The target was an IclR-ED domain-containing protein from Rhizobiaceae.

Target sequence: MGMRLPACCTASGRALLAAMTDEEVKTLYPDEKLPQVTKASTETRTELLAILAEARRKGYAVEKGGTRPHMHSYGARVINSQGRSTAGVAVMLYEGDATPDVESKVVTAVQELANRLSRFGQILA

Starting antibody Fv, numbered sequentially along each chain: VH: EVQLVQSGAEVKKPGESLKISCKGSGYTFTLFDIGWVRQMPGKGLEWMGIIKPLIDLIRYSPSFQGQVTISADKSISTAYLQWSSLKASDTAMYYCARWDDEYDGYDFWGQGTLVTVSS VL: DIQMTQSPSSLSASVGDRVTITCRASQSIDSSLNWYQQKPGKAPKLLIYAASKLYSGVPSRFSGSGSGTDFTLTISSLQPEDFATYYCQQYYLRPFTFGQGTKVEVK

Folding the sequences together gives this model.
């Protein structure tokens, strides 16, 4: 609650945005220039849409340095029984740990966690 | 509510082994890193290391590398700090704390485990 | 390793005083700095993160400022519950080192 980060700048937010159509994303971000948190934040909506398309293909979102310098994050979406996104989850890595092997483990684990949370919410809902 | 509950105080002799625990509850344990912090009597806080339980990634402060072992059992939401052979200089209060990436800090702490090592 | 040096090591103050504590990093850490409060026999509590942002539930009399190497924690009007030891911590690079602490004592 102490700080709100723009969804376009976070892995969890990108995972949620990737579930939207490009037109829905353009409604949320009507200007080509995007909010900036760090110098590494994605600058334009055009770039964001390309990043979201890649997230859709991969099944997870990636963000590097755009909210916190020297941190990489990996996100997936949690869905309800109707298939709608209810939340994003993300795990951050210090960039010095972000070797291909560690990244692969994090991605797998975040996707598995998102799936488990989706099943838990569906059971309770 | 988020809680970290640590195992109770220990009185040990030099050369003995010890494993202390930190059980997290009220949150998804594997989404957050657990750090260990030492405080020697009358002294400041010392960062010992951190574990990311999700993938069992462990990193130590150079001062503590090889001196302790950090581990976790995510099936019971518990992190551990372990010595194979205690020294009198290990006498201290040991805290576990949860790193919250949204607040870039240790937002919840255990109550501490006092370890006393004396002849 | 990044060393964090706090000043002063201790200070005496009265209720109502404005208290300023400084923390200096041995290299630039941008704004990657926390402040914690610790009372005797208790675990530390997070006060400030990202150098200047107030953690949830922390009274507004606490504020943080600075970036780069020089950082300040300010208590605008000291209250009886604020007598404690304060620690800065950098999280720019591991190990995430703490300052040595500043004890704020009743005058």
């Amino acid at each position: 609650m102490g700080m709100r980060l723009p969804a376009c700048c976070t892995a969890s937010g990108r995972a949620l945005l990737a579930a939207m159509t490009d037109e829905e994303v353009k409604t949320l971000y009507p200007d080509e220039k995007l909010p900036q948190v760090t110098k590494a934040s994605t600058e334009t909506r055009t770039e964001l849409l390309a990043i979201l398309a890649e997230a859709r293909r991969k099944g997870y979102a990636v963000e590097k340095g755009g909210t916190r310098p020297h941190m990489h994050s990996y996100g997936a979406r949690v869905i309800n029984s109707q298939g709608r996104s209810t939340a994003g989850v993300a795990v951050m890595l210090y960039e010095g740990d972000a070797t291909p092997d560690v990244e692969s483990k994090v991605v797998t684990a975040v996707q598995e966690l998102a799936n488990r949370l989706s099943r838990f919410g569906q059971i309770l809902a | 509510e988020v809680q970290l509950v640590q195992s109770g105080a220990e009185v040990k002799k030099p050369g003995e082994s010890l494993k202390i625990s930190c059980k997290g509850s009220g949150y998804t344990f594997t989404l957050f890193d657990i750090g260990w912090v030492r405080q020697m009597p009358g002294k400041g806080l010392e960062w010992m290391g951190i574990i990311k339980p999700l993938i069992d990634l462990i990193r130590y402060s150079p001062s503590f590398q090889g001196q302790v072992t950090i581990s976790a059992d995510k099936s019971i939401s518990t992190a551990y700090l372990q010595w194979s052979s205690l020294k009198a200089s290990d006498t201290a209060m040991y805290y576990c704390a949860r790193w919250d990436d949204e607040y870039d800090g240790y937002d919840f702490w255990g109550q501490g485990t006092l370890v006393t090592v004396s002849s | 390793d990044i060393q964090m040096t706090q000043s002063p090591s201790s200070l005496s103050a009265s209720v109502g005083d404005r208290v300023t504590i400084t923390c200096r990093a041995s290299q630039s850490i941008d704004s990657s700095l926390n402040w914690y409060q610790q009372k005797p026999g208790k675990a530390p509590k997070l006060l400030i993160y990202a150098a200047s942002k107030l953690y949830s539930g922390v009274p507004s009399r606490f504020s943080g400022s600075g970036s780069g190497t020089d950082f300040t924690l300010t208590i605008s009007s000291l209250q009886p519950e604020d007598f404690a030891t304060y620690y800065c911590q950098q999280y720019y690079l591991r190990p995430f080192t703490f300052g040595q602490g500043t004890k704020v004592e009743v005058k």

All structures and effects on binding reported here came from computation, and none was measured experimentally.

## Round 1

With heavy-chain tyrosine 103 changed to glutamate, the binder was predicted to bind about as well as the starting design, which remained the reference. Neither side chain at this CDR-H3 position made steady contact with the target, which probably explains why an acid could replace an aromatic ring.

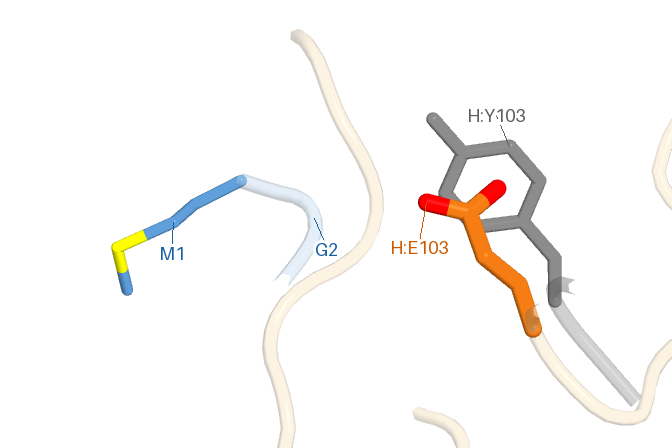
Heavy-chain tyrosine 103 to glutamate with target Met1 and Gly2; close-ups show the old side chain in gray, the new in orange and target residues in blue. In every panel, a dashed line is a polar contact in that particular model; the description keeps to bonds found in a majority of the models.

## Round 2

For heavy-chain isoleucine 55 to leucine with light-chain arginine 94 to lysine, the prediction was much worse binding, and the pair was dropped. In the reference, Ile55 in CDR-H2 lay against target Lys105 and Val106, while Arg94 in CDR-L3 touched target Tyr94 and formed a salt bridge with target Asp97. The variant could not be placed reliably on the target. Leucine branches differently from isoleucine, and lysine lacks arginine's flat, hydrogen-bonding guanidinium group, so either could have been responsible.

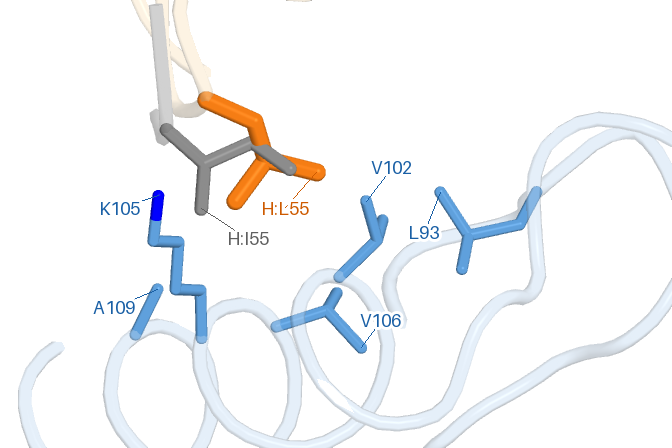
Heavy-chain isoleucine 55 to leucine with target Leu93, Val102, Lys105, Val106 and Ala109.

## Round 3

Light-chain tyrosine 92 to leucine kept predicted affinity near the reference baseline and was not retained. This CDR-L3 tyrosine both rested against target His70 and hydrogen-bonded to it. Leucine preserved only the packing, suggesting that the hydrogen bond contributed little.

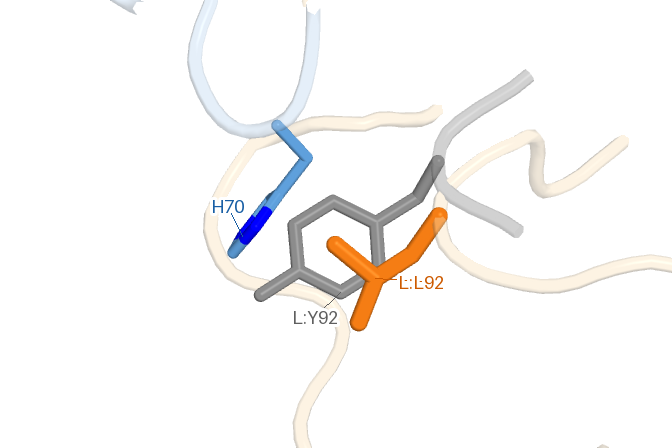
Light-chain tyrosine 92 to leucine with target His70.

## Round 4

In the variant with heavy-chain aspartate 101 changed to glutamine, modelled recognition of the target roughly equalled that of the reference, which stayed unchanged. Asp101 in CDR-H3 touched target Met92 and hydrogen-bonded through its backbone to target Arg68. The longer, neutral glutamine kept the Met92 contact but bonded instead to the backbone of target Ala90 and Met92, apparently an even exchange.

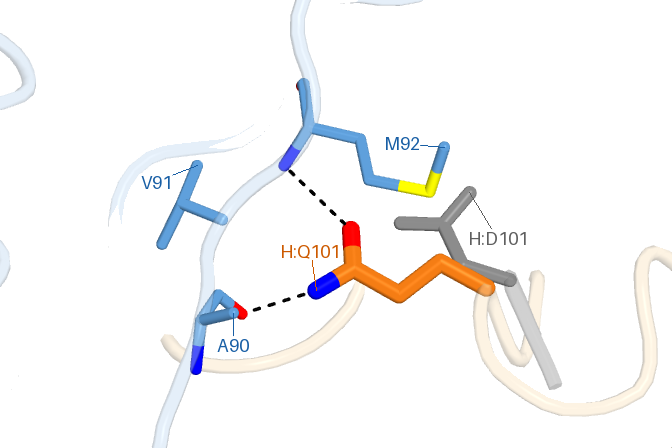
Heavy-chain aspartate 101 to glutamine with target Ala90, Val91 and Met92.

## Round 5

Heavy-chain lysine 52 to arginine with heavy-chain tyrosine 103 to lysine was predicted to reduce affinity relative to the reference, and neither was kept. Arginine at this CDR-H2 position preserved the hydrogen bond to the backbone of target Met92 but lost lysine's packing against target Val91. Position 103 still had no steady contact, and heavy-chain Arg59 gained packing against target Asp97. Arginine's broader tip may have fitted the target strand poorly, although an effect of the added charge at 103 could not be excluded.

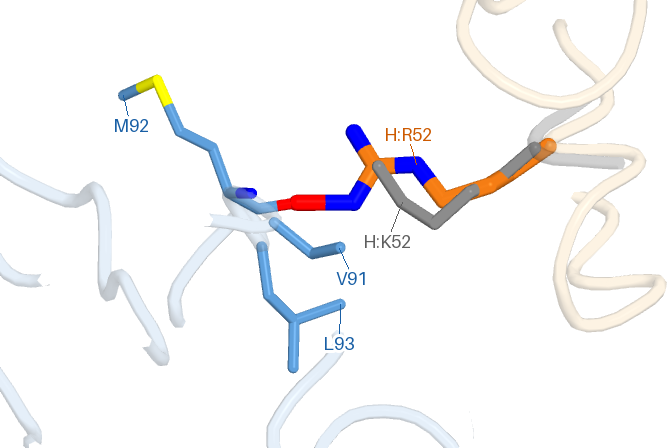
Heavy-chain lysine 52 to arginine with target Val91, Met92 and Leu93.

## Round 6

Light-chain phenylalanine 96 to lysine amounted to an upgrade in predicted binding and gave the new reference. Neither residue at this CDR-L3 position touched the target steadily, so direct contacts did not explain the gain. New packing appeared elsewhere: light-chain Tyr92 against target Pro69, light-chain Leu93 against target His70, and heavy-chain Arg59 against target Asp97. The substitution may have let the loop settle differently.

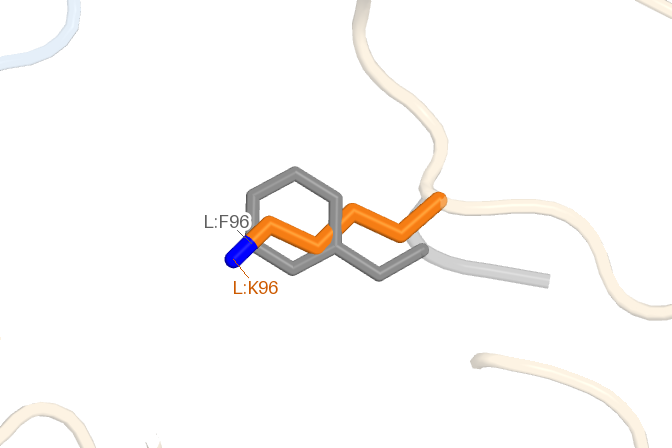
Light-chain phenylalanine 96 to lysine, with no target residue close enough to be drawn.

## Round 7

With heavy-chain leucine 54 changed to phenylalanine and heavy-chain aspartate 101 to glycine, the binder was expected to bind worse, so the reference stood. Leu54 in CDR-H2 contacted target Val91 and Ala109, and the larger ring also reached target Val110 and Leu113. However, heavy-chain Leu31 lost its contact with Leu113, possibly displaced by that ring. Gly101 kept the backbone bond to target Arg68 but no longer touched target Met92, while heavy-chain Glu102 gained contact with target Gly2. Crowding at 54 or the missing side chain at 101 could each have outweighed the added packing.

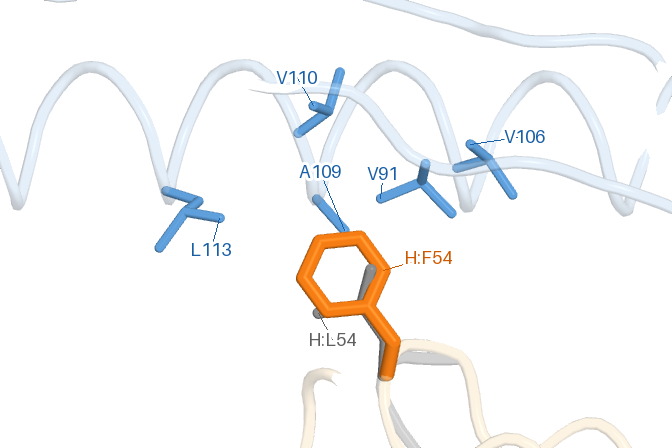
Heavy-chain leucine 54 to phenylalanine with target Val91, Val106, Ala109, Val110 and Leu113.

## Round 8

For heavy-chain leucine 31 to tyrosine with heavy-chain aspartate 104 to glycine, the prediction was better binding, and both entered the reference. Leu31 in CDR-H1 had originally touched only target Leu113. Tyrosine reached that helix residue and also target Val89 and Ala90 in the strand, hydrogen-bonding to the Ala90 backbone. Gly104 in CDR-H3 gave up aspartate's packing and salt bridge with target Arg68.

The pose shifted. Light-chain Tyr91 now lay against Arg68 and made a backbone hydrogen bond with target Tyr94, and heavy-chain Lys52 gained contact with target Val91. Heavy-chain Leu54, Leu57 and Arg59 lost packing against target Val91, Val102 and Asp97, respectively. The two substitutions could not be credited separately.

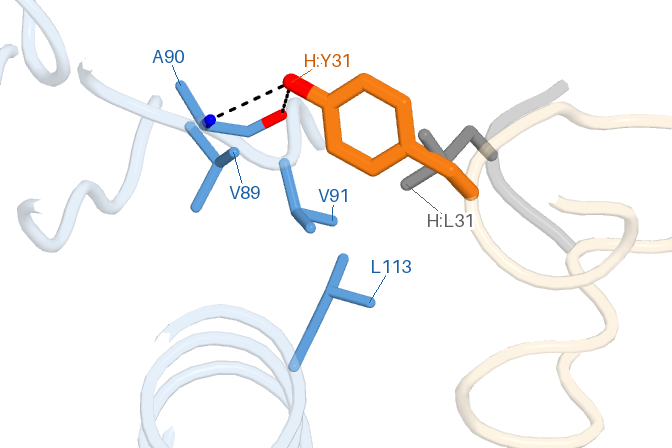
Heavy-chain leucine 31 to tyrosine with target Val89, Ala90, Val91 and Leu113.

## Round 9

Light-chain aspartate 30 to glycine with light-chain tyrosine 91 to asparagine lowered predicted affinity from the reference baseline, and both were discarded. Position 30 in CDR-L1 lost only a marginal contact with target Pro69. In CDR-L3, Asn91 merely grazed target Arg68 and lacked the backbone bond with target Tyr94. The pose moved, restoring the heavy-chain Leu54, Leu57 and Arg59 contacts lost in round 8, but separating heavy-chain Lys52 from target Val91 and light-chain Lys96 from target Tyr94. Loss of the ring beside Arg68 was a plausible cause, though it was not tested alone.

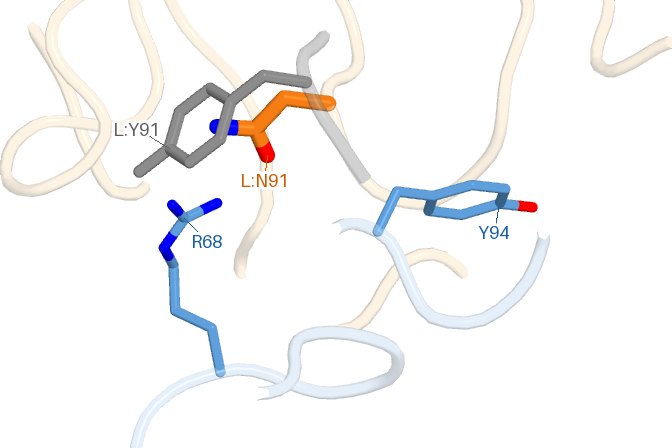
Light-chain tyrosine 91 to asparagine with target Arg68 and Tyr94.

## Round 10

In the variant with heavy-chain tyrosine 31 changed to phenylalanine, modelled recognition was poorer than in the reference, and tyrosine was kept. Without the hydroxyl, the ring touched only target Leu113, losing target Val89, Ala90 and the hydrogen bond. The pose shifted: light-chain Tyr91 and Lys96 let go of target Tyr94, while heavy-chain Leu54 and Arg59 regained packing against target Val91 and Asp97. Since leucine had also reached only Leu113, the hydroxyl appeared to anchor this side chain to the strand.

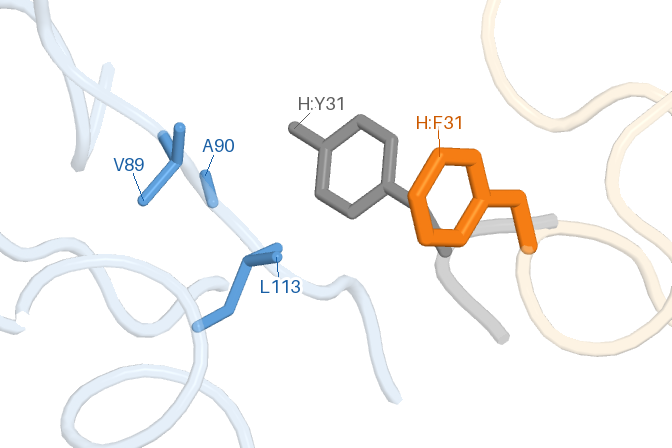
Heavy-chain tyrosine 31 to phenylalanine with target Val89, Ala90 and Leu113.

## Round 11

Heavy-chain leucine 54 to valine with heavy-chain leucine 57 to glutamine was predicted to reduce affinity sharply, leaving the reference in place. These CDR-H2 leucines had rested against target Ala109 and Asp97, respectively, and no dependable binding arrangement emerged without them. Valine may have been too short to reach the helix, or glutamine too polar to replace leucine's packing.

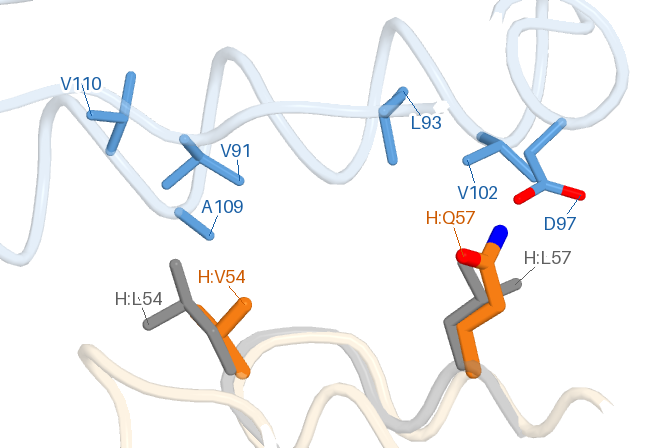
Heavy-chain leucine 54 to valine and leucine 57 to glutamine, laid onto the earlier design's pose, with target Val91, Leu93, Asp97, Val102, Ala109 and Val110.

## Round 12

Heavy-chain isoleucine 55 to threonine amounted to a large downgrade in predicted binding and was not adopted. Isoleucine had contacted target Lys105 and Val106, whereas the threonine variant had no reliable position on the target. Threonine branches similarly but is smaller and polar, so this helix surface probably needed a larger nonpolar partner. The leucine result in round 2 hinted that shape mattered too, although a second substitution clouded that comparison.

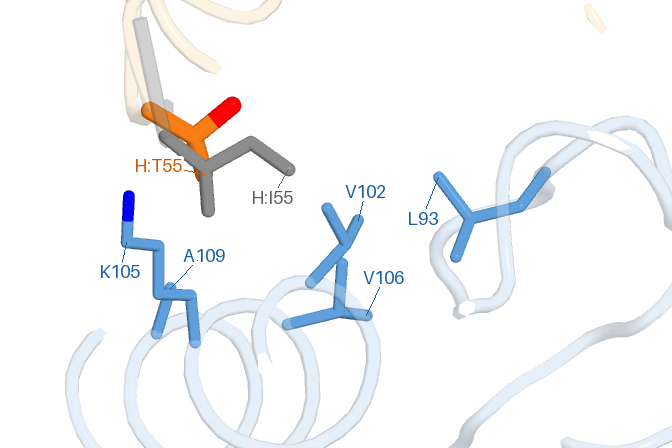
Heavy-chain isoleucine 55 to threonine, laid onto the earlier design's pose, with target Leu93, Val102, Lys105, Val106 and Ala109.

## Round 13

With light-chain tyrosine 91 changed to histidine, the binder was predicted to bind better and became the reference. Histidine retained both the packing against target Arg68 and the backbone bond with target Tyr94. The gains lay elsewhere, as heavy-chain Leu54 reached target Leu113 and heavy-chain Glu102 formed a backbone hydrogen bond with Arg68. A smaller ring may have allowed closer seating while preserving the flat surface that asparagine could not match.

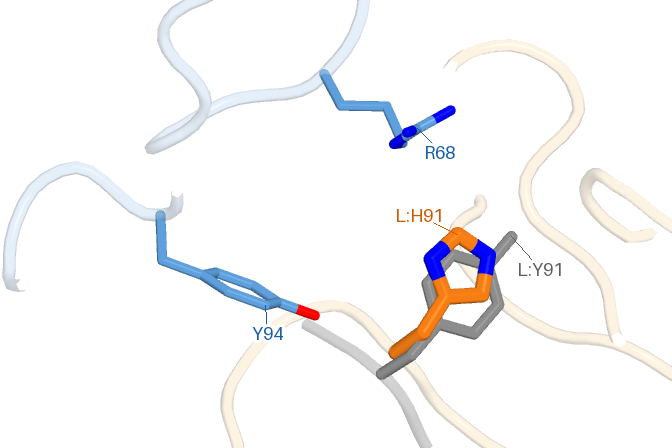
Light-chain tyrosine 91 to histidine with target Arg68 and Tyr94.

## Round 14

For light-chain aspartate 30 to serine with light-chain leucine 93 to tyrosine, the prediction was essentially unchanged binding, and neither was retained. Serine, like aspartate, only brushed target Pro69. Leu93 in CDR-L3 had lightly touched target His70 and Tyr94, whereas tyrosine packed against His70 alone. Both positions seemed peripheral.

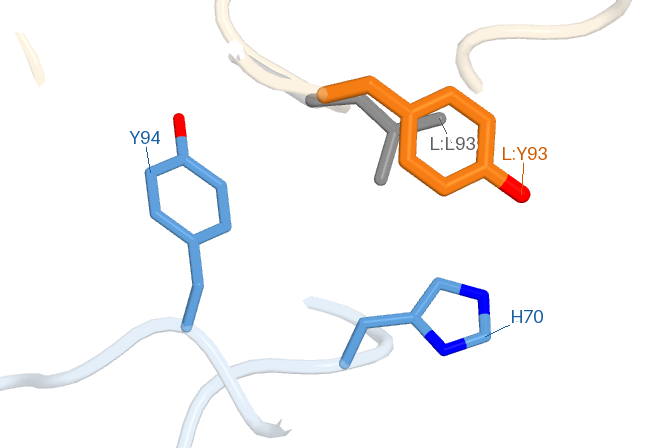
Light-chain leucine 93 to tyrosine with target His70 and Tyr94.

## Final design

The best design came from round 13 and was predicted to bind far better than the start, with a confidently modelled interface. It carried heavy-chain Tyr31 and Gly104 and light-chain His91 and Lys96.

Final sequence: VH: EVQLVQSGAEVKKPGESLKISCKGSGYTFTYFDIGWVRQMPGKGLEWMGIIKPLIDLIRYSPSFQGQVTISADKSISTAYLQWSSLKASDTAMYYCARWDDEYGGYDFWGQGTLVTVSS VL: DIQMTQSPSSLSASVGDRVTITCRASQSIDSSLNWYQQKPGKAPKLLIYAASKLYSGVPSRFSGSGSGTDFTLTISSLQPEDFATYYCQQHYLRPKTFGQGTKVEVK

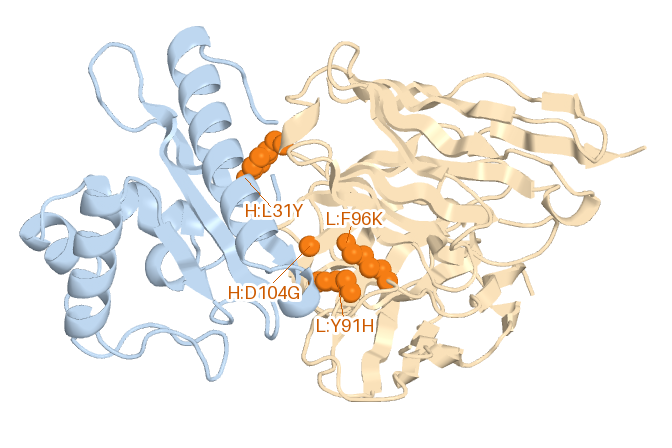
The whole final complex, with the target in pale blue, the binder in pale orange and side chains differing from the start as orange spheres.

The predictions favored a binder that combined nonpolar packing with hydrogen bonds to the target backbone. On the heavy chain, position 31 called for tyrosine, spanning target Val89, Ala90, Leu113 and Leu124, with its hydroxyl probably supplying the bond to Ala90. Lys52 suited target Val91 and the Met92 backbone, and aliphatic Leu54 and Ile55 suited the helix from target Lys105 to Leu113. Heavy-chain Thr28, Phe32 and Arg98 engaged the target's C-terminal tail but were never varied.

On the light chain, the predictions favored a compact ring at 91 against target Arg68 and lysine at 96, which finally lay against target Tyr94. Light-chain Arg94 and heavy-chain Arg59 both formed salt bridges with target Asp97, whereas the bridge from heavy-chain 104 to Arg68 was dispensable alongside Tyr31. Light-chain 30, 92 and 93 and heavy-chain 101 and 103 each tolerated some change.

The clearest changes to avoid were removing the hydroxyl at heavy-chain 31 and placing a small polar residue at heavy-chain 55. More broadly, every variant that altered heavy-chain 52, 54, 55 or 57 was predicted to bind worse, although most carried a second substitution.